Substitutions in a minibinder against Spironucleus salmonicida guanine phosphoribosyltransferase

The starting design was a 73-residue minibinder with three helices lying against guanine phosphoribosyltransferase from Spironucleus salmonicida. Nothing was measured at the bench; all structures and outcomes were computed predictions.

Target: MSTCKVTNRPISEITAGIRAQYNLKSNAHLLLTIEEVQFIVEKLARNIENHYKDIVTESNPLYIVGLLTGAYHIVSDITRRLSIPVRVSFIKVSSYQGTEQQDAKITGVTDEIRSAENVLIVDELWDTGNSVLAVQKLLKGGEICVAFAKDMGAVGTVKFLGNASLPDIWLLGYGLDCNGYGRNWPCVVYLNDQELAAVAQFRRELAIE

Starting design: MTEADREELRELYEEMARLFYKRGGGFVAPRPLKDPADAERYDRLRERYRSKLREVGVDPDDYDLAYRLRPGV

This is the structural model for those sequences.
């Protein structure tokens, strides 16, 4: 109770809460601790600042463009560590609703973003990279920052890459969710197949989907 | 907290980060550190770090502390 903060529950309560909520039986769920996520973020922020410190000015700042919804953690953490001029905005990358269109729909791009000379496109996870690459193509430029990648495909493409080797499994925390839950946890956890099945059953019992 | 407390916290945090990066961030998958002595040392450092935070009245789960201990000015 006295430890409750805006950004988190105590890490032990988060882990216990996952176990209780989904009937999980393993302590092997914690992939990255809160400290380890912050080690990654601090290195990213340092690399970003070092790259842009001689490029940006108050009249030509770094425009950080985060991808809704998961990037809110990394955008907040990185920008609080920067001492260079920044502006922050968020955009959404989605498919069309009610159509068979397969191309990503990108909304929230303002004229200010389109005309910006220094854009950093930020996401929390590189799975296939489709979203950040679509944004980069739309803007005809911009560098890419991701906290985590599920494979080495991000190497050589993402200029500011935090962790390159997350397993290709269902991850929660630090913007990553299961059925809308877990985004706010300051760590990264994973679910094994048994735990994924339990989450699927939980969703049916709540009539979610 | 005292300046000595702050220095101890900084040293613990930095050594944890060094061990984390020594294995290339290798905590990504559910695999142990290759050197059992390094794994044990990392866990001890983390417990000391978190215990010291509690001792000086700081919630270890308040990750903003790492930012404040390493100000980017």
């Amino acid at each position: 109770m006295s430890t409750c903060k805006v950004t988190n529950r105590p890490i032990s309560e988060i882990t216990a809460g996952i176990r209780a909520q989904y009937n999980l039986k393993s302590n092997a769920h914690l992939l990255l601790t809160i400290e380890e996520v912050q080690f990654i973020v601090e290195k990213l922020a340092r690399n970003i600042e070092n790259h842009y410190k001689d490029i940006v000015t108050e009249s030509n700042p770094l425009y950080i463009v985060g991808l809704l919804t998961g990037a809110y953690h990394i955008v907040s953490d990185i920008t609080r560590r920067l001492s260079i001029p920044v502006r922050v905005s968020f955009i959404k990358v989605s498919s069309y609703q009610g159509t068979e269109q397969q191309d990503a729909k990108i909304t929230g791009v303002t004229d200010e973003i389109r005309s910006a000379e220094n854009v950093l496109i930020v996401d929390e996870l590189w799975d296939t990279g489709n979203s950040v690459l679509a944004v980069q193509k739309l803007l005809k430029g911009g560098e890419i920052c991701v906290a985590f990648a599920k494979d080495m495909g991000a190497v050589g493409t993402v200029k500011f890459l935090g962790n390159a080797s997350l397993p290709d499994i269902w991850l929660l925390g630090y913007g990553l969710d299961c059925n809308g839950y877990g985004r706010n946890w300051p760590c990264v956890v994973y679910l094994n197949d048994q735990e994924l099945a339990a989450v699927a059953q939980f969703r049916r019992e709540l009539a979610i989907e | 907290m005292t300046e000595a407390d702050r220095e101890e916290l900084r040293e613990l945090y930095e050594e944890m980060a060094r061990l984390f990066y020594k294995r290339g961030g290798g905590f990504v998958a559910p695999r142990p550190l290759k050197d059992p002595a390094d794994a044990e040392r990392y866990d001890r450092l983390r417990e000391r770090y978190r215990s010291k935070l509690r001792e000086v009245g700081v919630d270890p789960d308040d990750y903003d502390l790492a930012y404040r201990l390493r100000p980017g000015v």

Binder helix 1 placed Tyr13, Met16, Ala17, Phe20 and Tyr21 around target Phe39. Helix 2 presented Tyr42, Arg46, Tyr49 and Arg50 to the target's acidic Glu35 and Glu36. Helix 3 reached target Asp77, Arg80 and Arg81 through Tyr63, Asp64 and Tyr67. Each mutant was made from the best binder so far, the current lead, and compared with it.

Mutant 1. Tyr13→Trp changed a helix 1 residue that rested on target Phe39 and hydrogen-bonded to target Glu42. After the substitution, the binder showed a predicted gain in affinity and became the current lead. Tryptophan kept both interactions and also reached target Glu35 and Gln38. Its larger ring probably covered more of the target helix while still supplying a hydrogen-bond donor.

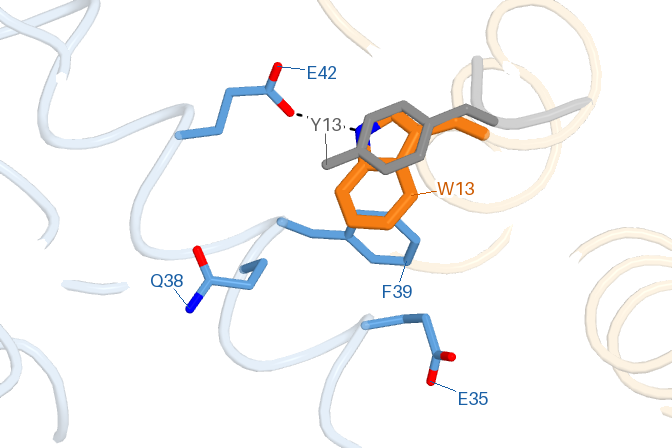
Tyr13→Trp beside target Glu35, Gln38, Phe39 and Glu42, with the old side chain gray, the new one orange and target residues blue. Throughout, dashed lines are the polar contacts of just the one model drawn; the description keeps to bonds found in a majority of the models.

Mutant 2. Trp13→Asn replaced the ring spanning target Glu35, Gln38, Phe39 and Glu42. The model suggested that affinity was far lower than before, and Trp13 stayed. No reliable binding pose emerged. Asparagine can donate a hydrogen bond, but was probably too short and polar to stand in for an aromatic ring.

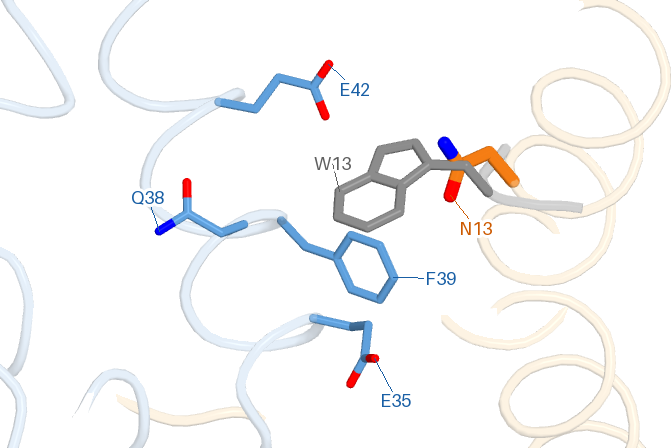
Trp13→Asn laid onto the earlier pose, with target Glu35, Gln38, Phe39 and Glu42.

Mutant 3. Arg46→Glu reversed the charge of a helix 2 residue that touched target Thr33 and formed salt bridges with target Glu13 and Glu35. The binder ended up binding far worse in the prediction, and the mutant was dropped. It could not be placed with confidence, plausibly because the target's glutamates repelled the new carboxylate.

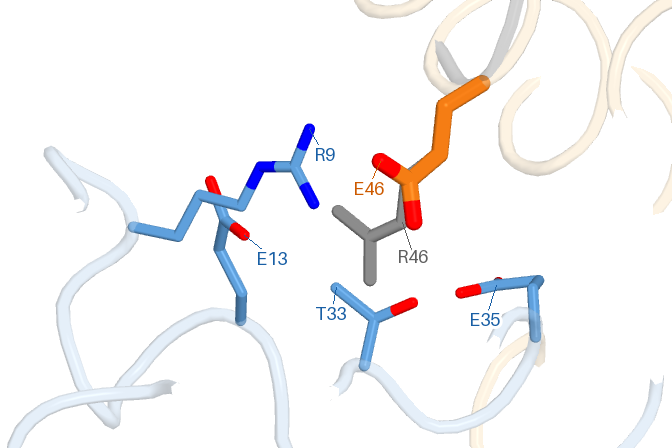
Arg46→Glu laid onto the earlier pose, with target Arg9, Glu13, Thr33 and Glu35.

Mutant 4. Met16→Tyr + Tyr63→Leu altered helices 1 and 3. Met16 had lain against target Glu35 and Phe39, while Tyr63 had touched target Ile34, Gln38 and Pro186 and hydrogen-bonded to target His73. Set against the current lead, predicted binding was far inferior, and neither substitution was kept. The pose was uncertain. Crowding at position 16 or loss of the ring and hydroxyl at 63 could have been responsible.

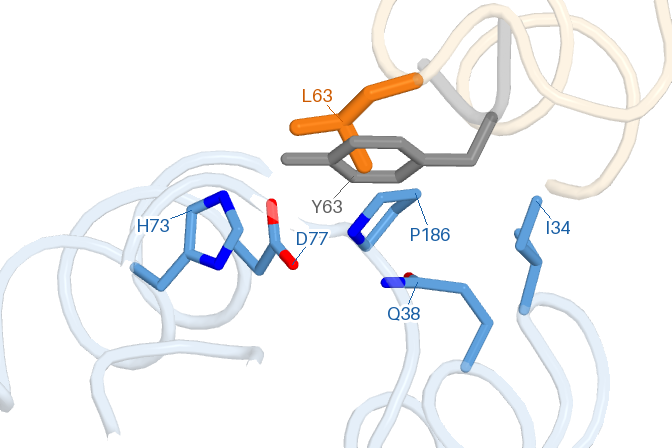
Tyr63→Leu laid onto the earlier pose, with target Ile34, Gln38, His73, Asp77 and Pro186.

Mutant 5. Gly25→Leu + Pro30→Thr changed the loop after helix 1, where Gly25 had no lasting target contact and Pro30 grazed target Asn163 and Ser165. Predicted binding was steady, so the current lead stood. Leu25 found no consistent partner, and Thr30 only brushed target Ser165, Leu166 and Pro167. Both positions seemed peripheral.

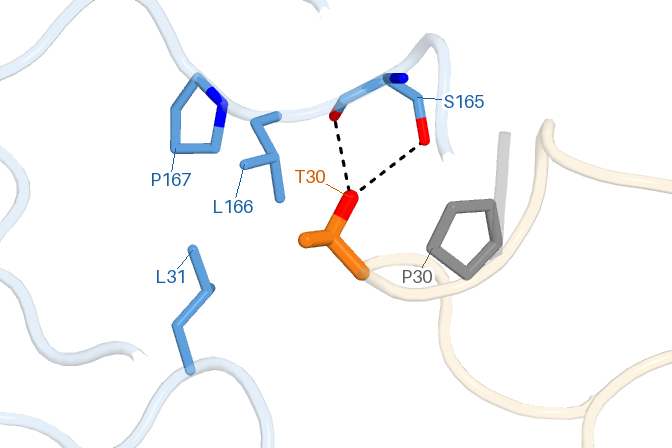
Pro30→Thr near target Leu31, Ser165, Leu166 and Pro167, with the old binder laid onto the new pose.

Mutant 6. Pro30→Tyr enlarged the same loop residue, which lightly touched target Asn163 and Ser165. The binder showed parity in predicted affinity with the current lead, and the substitution was not adopted. Tyrosine settled against target Cys4, Leu31, Ser165, Leu166 and Pro167, but binder Tyr63 and Tyr67 lost contact with target Gln38 and Glu42, respectively. Gains in the loop may have been offset on helix 3.

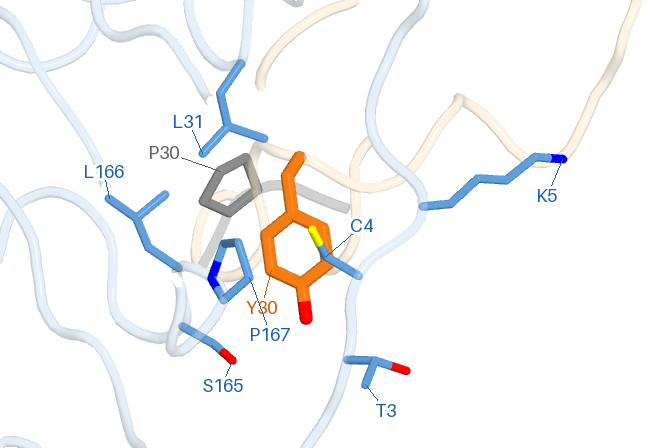
Pro30→Tyr near target Cys4, Leu31, Ser165, Leu166 and Pro167, with the old binder laid onto the new pose.

Mutant 7. Arg46→Phe removed the positive charge paired with target Glu13 and Glu35. The model suggested that this left affinity lower than before, and Arg46 was retained. Phenylalanine lay against target Thr33 and Glu35 without salt bridges, and binder Tyr63 lost its hydrogen bond to target His73. A nonpolar ring was probably a poor match for this acidic patch.

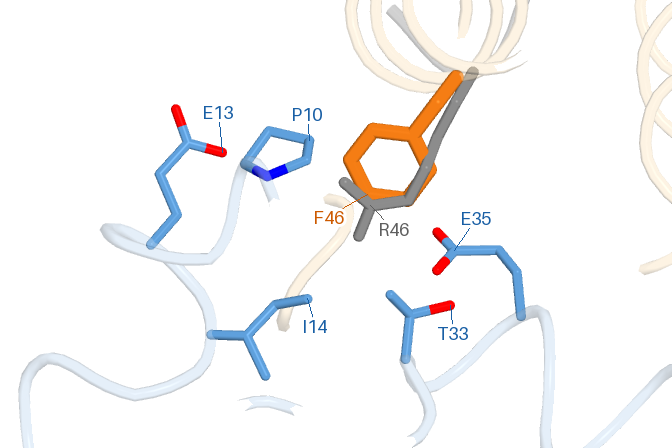
Arg46→Phe with target Pro10, Glu13, Ile14, Thr33 and Glu35.

Mutant 8. Tyr67→Trp + Pro71→Lys modified helix 3. Tyr67 had touched target Glu42 and hydrogen-bonded to target Arg81, whereas Pro71 had no regular partner. The binder ended up with better predicted binding and became the current lead. Trp67 lay against both target residues without the hydrogen bond, and Lys71 made no stable contact. The pose shifted: binder Asp64 gained a salt bridge to target Arg81, binder Arg70 no longer sat near that like charge, and binder Tyr63 gained contact with target Asp77. The broader ring or removal of a helical proline may have helped, but neither was tested alone.

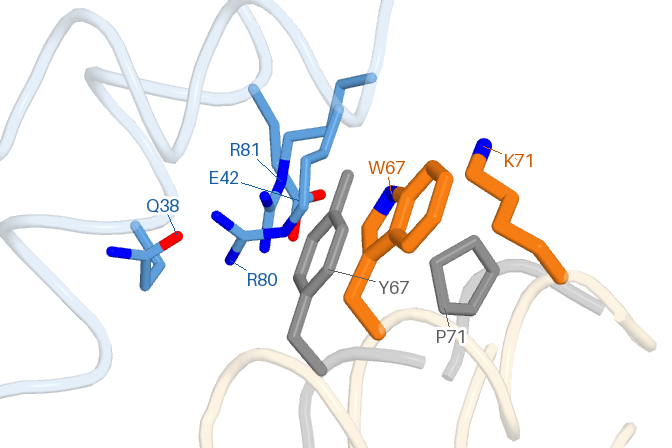
Tyr67→Trp + Pro71→Lys with target Gln38, Glu42, Arg80 and Arg81.

Mutant 9. Tyr63→Phe deleted the helix 3 hydroxyl that now hydrogen-bonded to target His73 and Asp77. Compared with the current lead, its computed binding was far inferior, and Tyr63 stayed. The ring still met target Ile34, Gln38 and Pro186, but the hydrogen bonds vanished and binder Asp64 came close to the like-charged target Asp77. The hydroxyl appeared to anchor this helix in a way the ring alone could not.

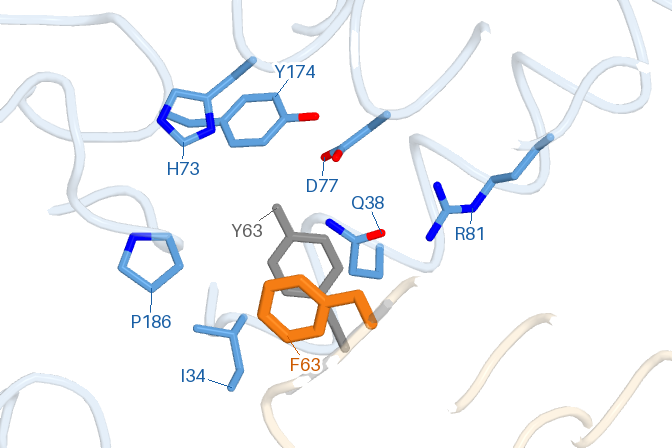
Tyr63→Phe with target Ile34, Gln38, His73, Asp77 and Pro186.

Mutant 10. Asp61→Lys + Arg70→His replaced a loop residue touching target Ile34 and a helix 3 residue salt-bridged to target Glu42. Predicted binding was lower, and the pair was discarded. Lys61 only skimmed target Ile34, His70 had no persistent contact, and binder Trp13 and Trp67 lost packing against target Glu42. Weaker engagement of that glutamate was a plausible cause, although the substitutions were not separated.

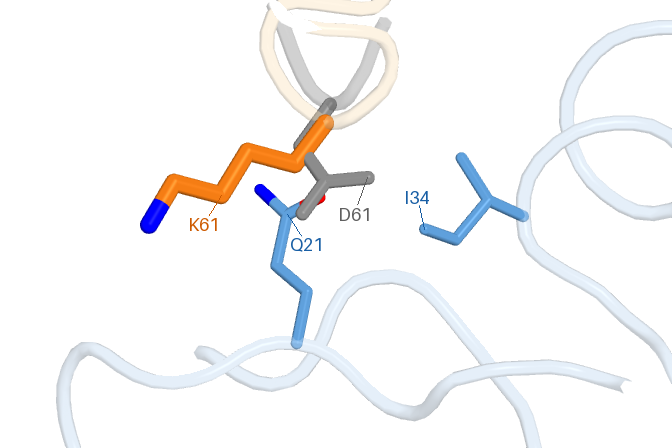
Asp61→Lys with target Gln21 and Ile34.

Mutant 11. Phe20→Tyr + Tyr49→Asn affected helix 1, where Phe20 sat among target Leu32, Glu36, Phe39 and Ile40, and helix 2, where Tyr49 covered target Glu35. The binder showed a large predicted loss in affinity, and the current lead was kept. Tyr20 lost target Leu32 and Ile40, Asn49 held no contact, and the shifted pose broke binder Tyr63's hydrogen bonds. Either a hydroxyl in a largely nonpolar site or the shortened side chain at 49 could have been the cause.

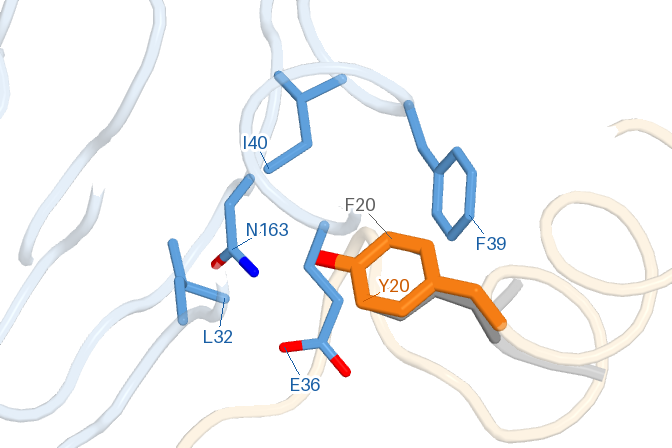
Phe20→Tyr with target Leu32, Glu36, Phe39, Ile40 and Asn163.

Mutant 12. Phe20→Asn + Arg50→Gln removed the ring from that site and a helix 2 salt bridge to target Glu35. The model put affinity far lower than before, and both were rejected. No dependable pose was found. Lost hydrophobic packing, lost charge pairing or both may have been to blame.

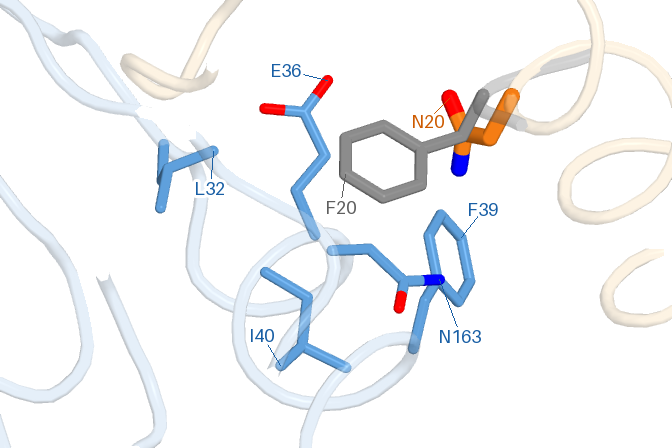
Phe20→Asn laid onto the earlier pose, with target Leu32, Glu36, Phe39, Ile40 and Asn163.

Mutant 13. Tyr49→Ile exchanged the helix 2 ring resting on target Glu35 for a branched aliphatic group. The binder ended up binding far worse in the model, so Tyr49 remained. Its placement on the target was unresolved. The modest contact with target Glu35 did not explain so large an effect; the tyrosine may also have supported the binder's own fold.

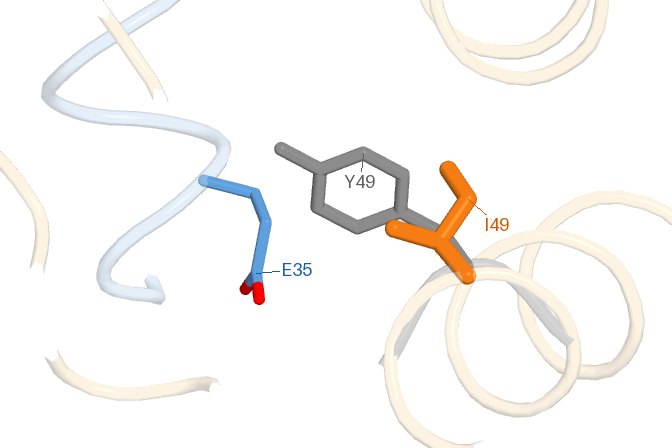
Tyr49→Ile laid onto the earlier pose, with target Glu35.

Mutant 14. Tyr21→Phe removed a helix 1 hydroxyl bonded to the backbone of target Phe39, from a residue that also touched target Lys43 and Asn163. Predicted binding was indistinguishable from that of the current lead, which was retained. Phenylalanine stayed against target Phe39 and Lys43 but lost the hydrogen bond and target Asn163. Unlike at position 63, the ring appeared sufficient.

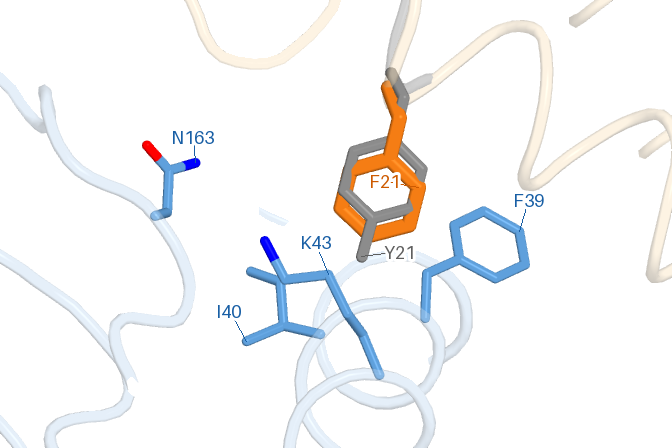
Tyr21→Phe with target Phe39, Ile40, Lys43 and Asn163.

Mutant 15. Arg46→Lys conserved the charge of a residue that now touched target Thr33 and salt-bridged to target Glu35. Computed binding was lower, and the mutant was set aside. Lysine kept the salt bridge but lost target Thr33. As the pose moved, binder Tyr42 separated from target Glu36 and binder Tyr49 from target Glu35. Charge alone apparently did not keep helix 2 seated.

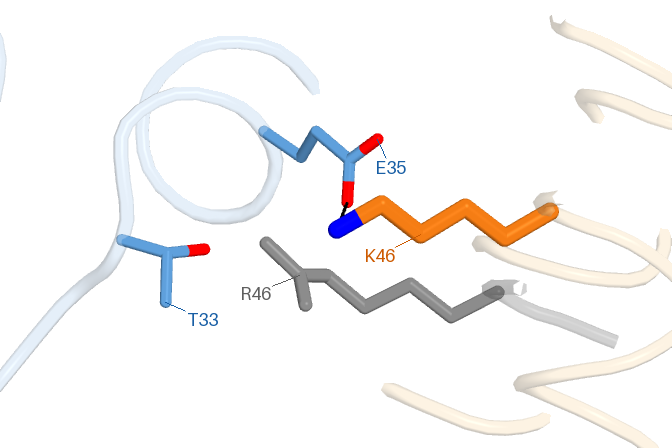
Arg46→Lys with target Thr33 and Glu35.

Mutant 16. Phe27→Ile + Arg46→Asn changed a loop residue lying on target Met152 and Leu161, along with the arginine at target Thr33 and Glu35. The binder showed parity in predicted affinity, and the current lead was unchanged. In a shifted pose, Ile27 grazed target Asn163 and Ser165, and Asn46 scarcely reached target Glu35. A new salt bridge from binder Arg31 to target Glu36 may have compensated. A positive charge at 46 thus seemed dispensable in this combination.

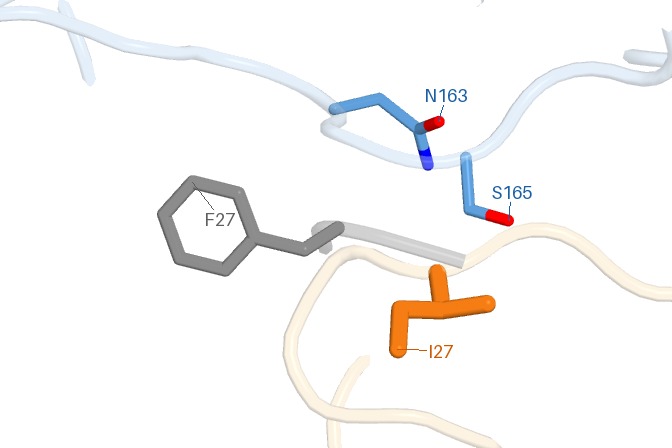
Phe27→Ile near target Asn163 and Ser165, with the old binder laid onto the new pose.

Mutant 17. Trp13→Tyr + Val28→Ile restored the original residue in place of the tryptophan spanning target Glu35 to Glu42, and enlarged a loop residue that brushed target Ala164 and Ser165. The model left affinity about where it was, and neither was carried forward. The pose shifted, Tyr13 kept target Phe39 and the hydrogen bond to target Glu42, and Ile28 had no sustained contact. Tryptophan's earlier advantage may have depended on the rest of the binder, or been masked by the second substitution.

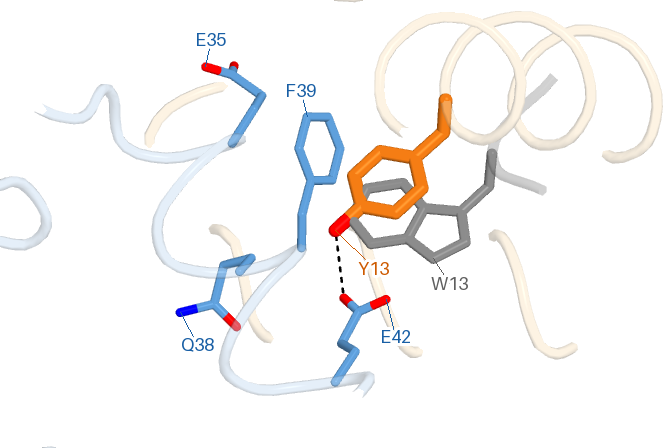
Trp13→Tyr with target Glu35, Gln38, Phe39 and Glu42.

Mutant 18. Phe20→Leu put a smaller hydrophobic residue into the helix 1 position facing target Leu32, Glu36, Phe39 and Ile40. The binder ended up with far worse predicted binding, and Phe20 stayed. Leucine no longer reached target Leu32 or Ile40, the pose moved, and binder Tyr21 lost its hydrogen bond to the target backbone. The site seemed to require phenylalanine's size and shape as well as its hydrophobicity.

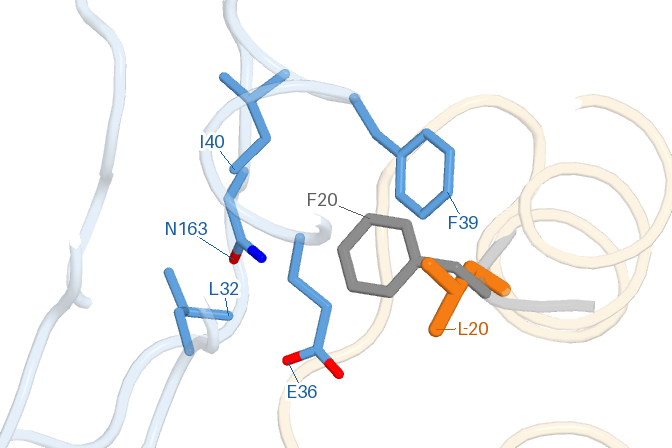
Phe20→Leu with target Leu32, Glu36, Phe39, Ile40 and Asn163.

The best design overall was mutant 8, carrying Tyr13→Trp + Tyr67→Trp + Pro71→Lys. Its interface was modelled with confidence, and it was predicted to bind far better than the starting design.

Final design: MTEADREELRELWEEMARLFYKRGGGFVAPRPLKDPADAERYDRLRERYRSKLREVGVDPDDYDLAWRLRKGV

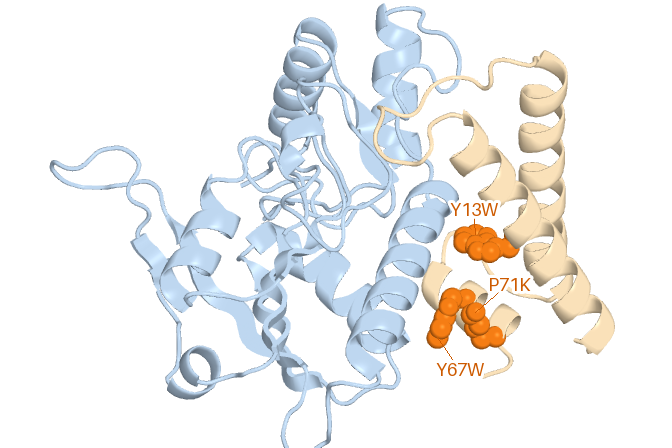
The final complex, with the target pale blue, the binder pale orange and the side chains that differ from the start as orange spheres.

The predictions favored a binder that surrounded the target helix from Ile34 to Lys43 with aromatic side chains. Binder position 20 was best served by phenylalanine reaching target Leu32 and Ile40, and position 13 by tryptophan or tyrosine covering target Phe39 and bonding to target Glu42. Position 63 called for tyrosine, with its hydroxyl at target His73 and Asp77, whereas position 21 managed with the ring alone.

Around target Glu35, the predictions favored binder Tyr49 and Arg46, although asparagine at 46 was tolerated alongside Phe27→Ile. Binder Trp67 with Lys71 was favored as a pair; the case for Arg50 and Arg70, both paired with target glutamates, likewise rested on combined substitutions. The changes to avoid were shrinking the rings at 13, 20 or 49, removing the hydroxyl at 63, and placing glutamate, phenylalanine or lysine at 46. Substitutions in the binder loop from 25 to 30 brought no net predicted gain, even when they added contacts.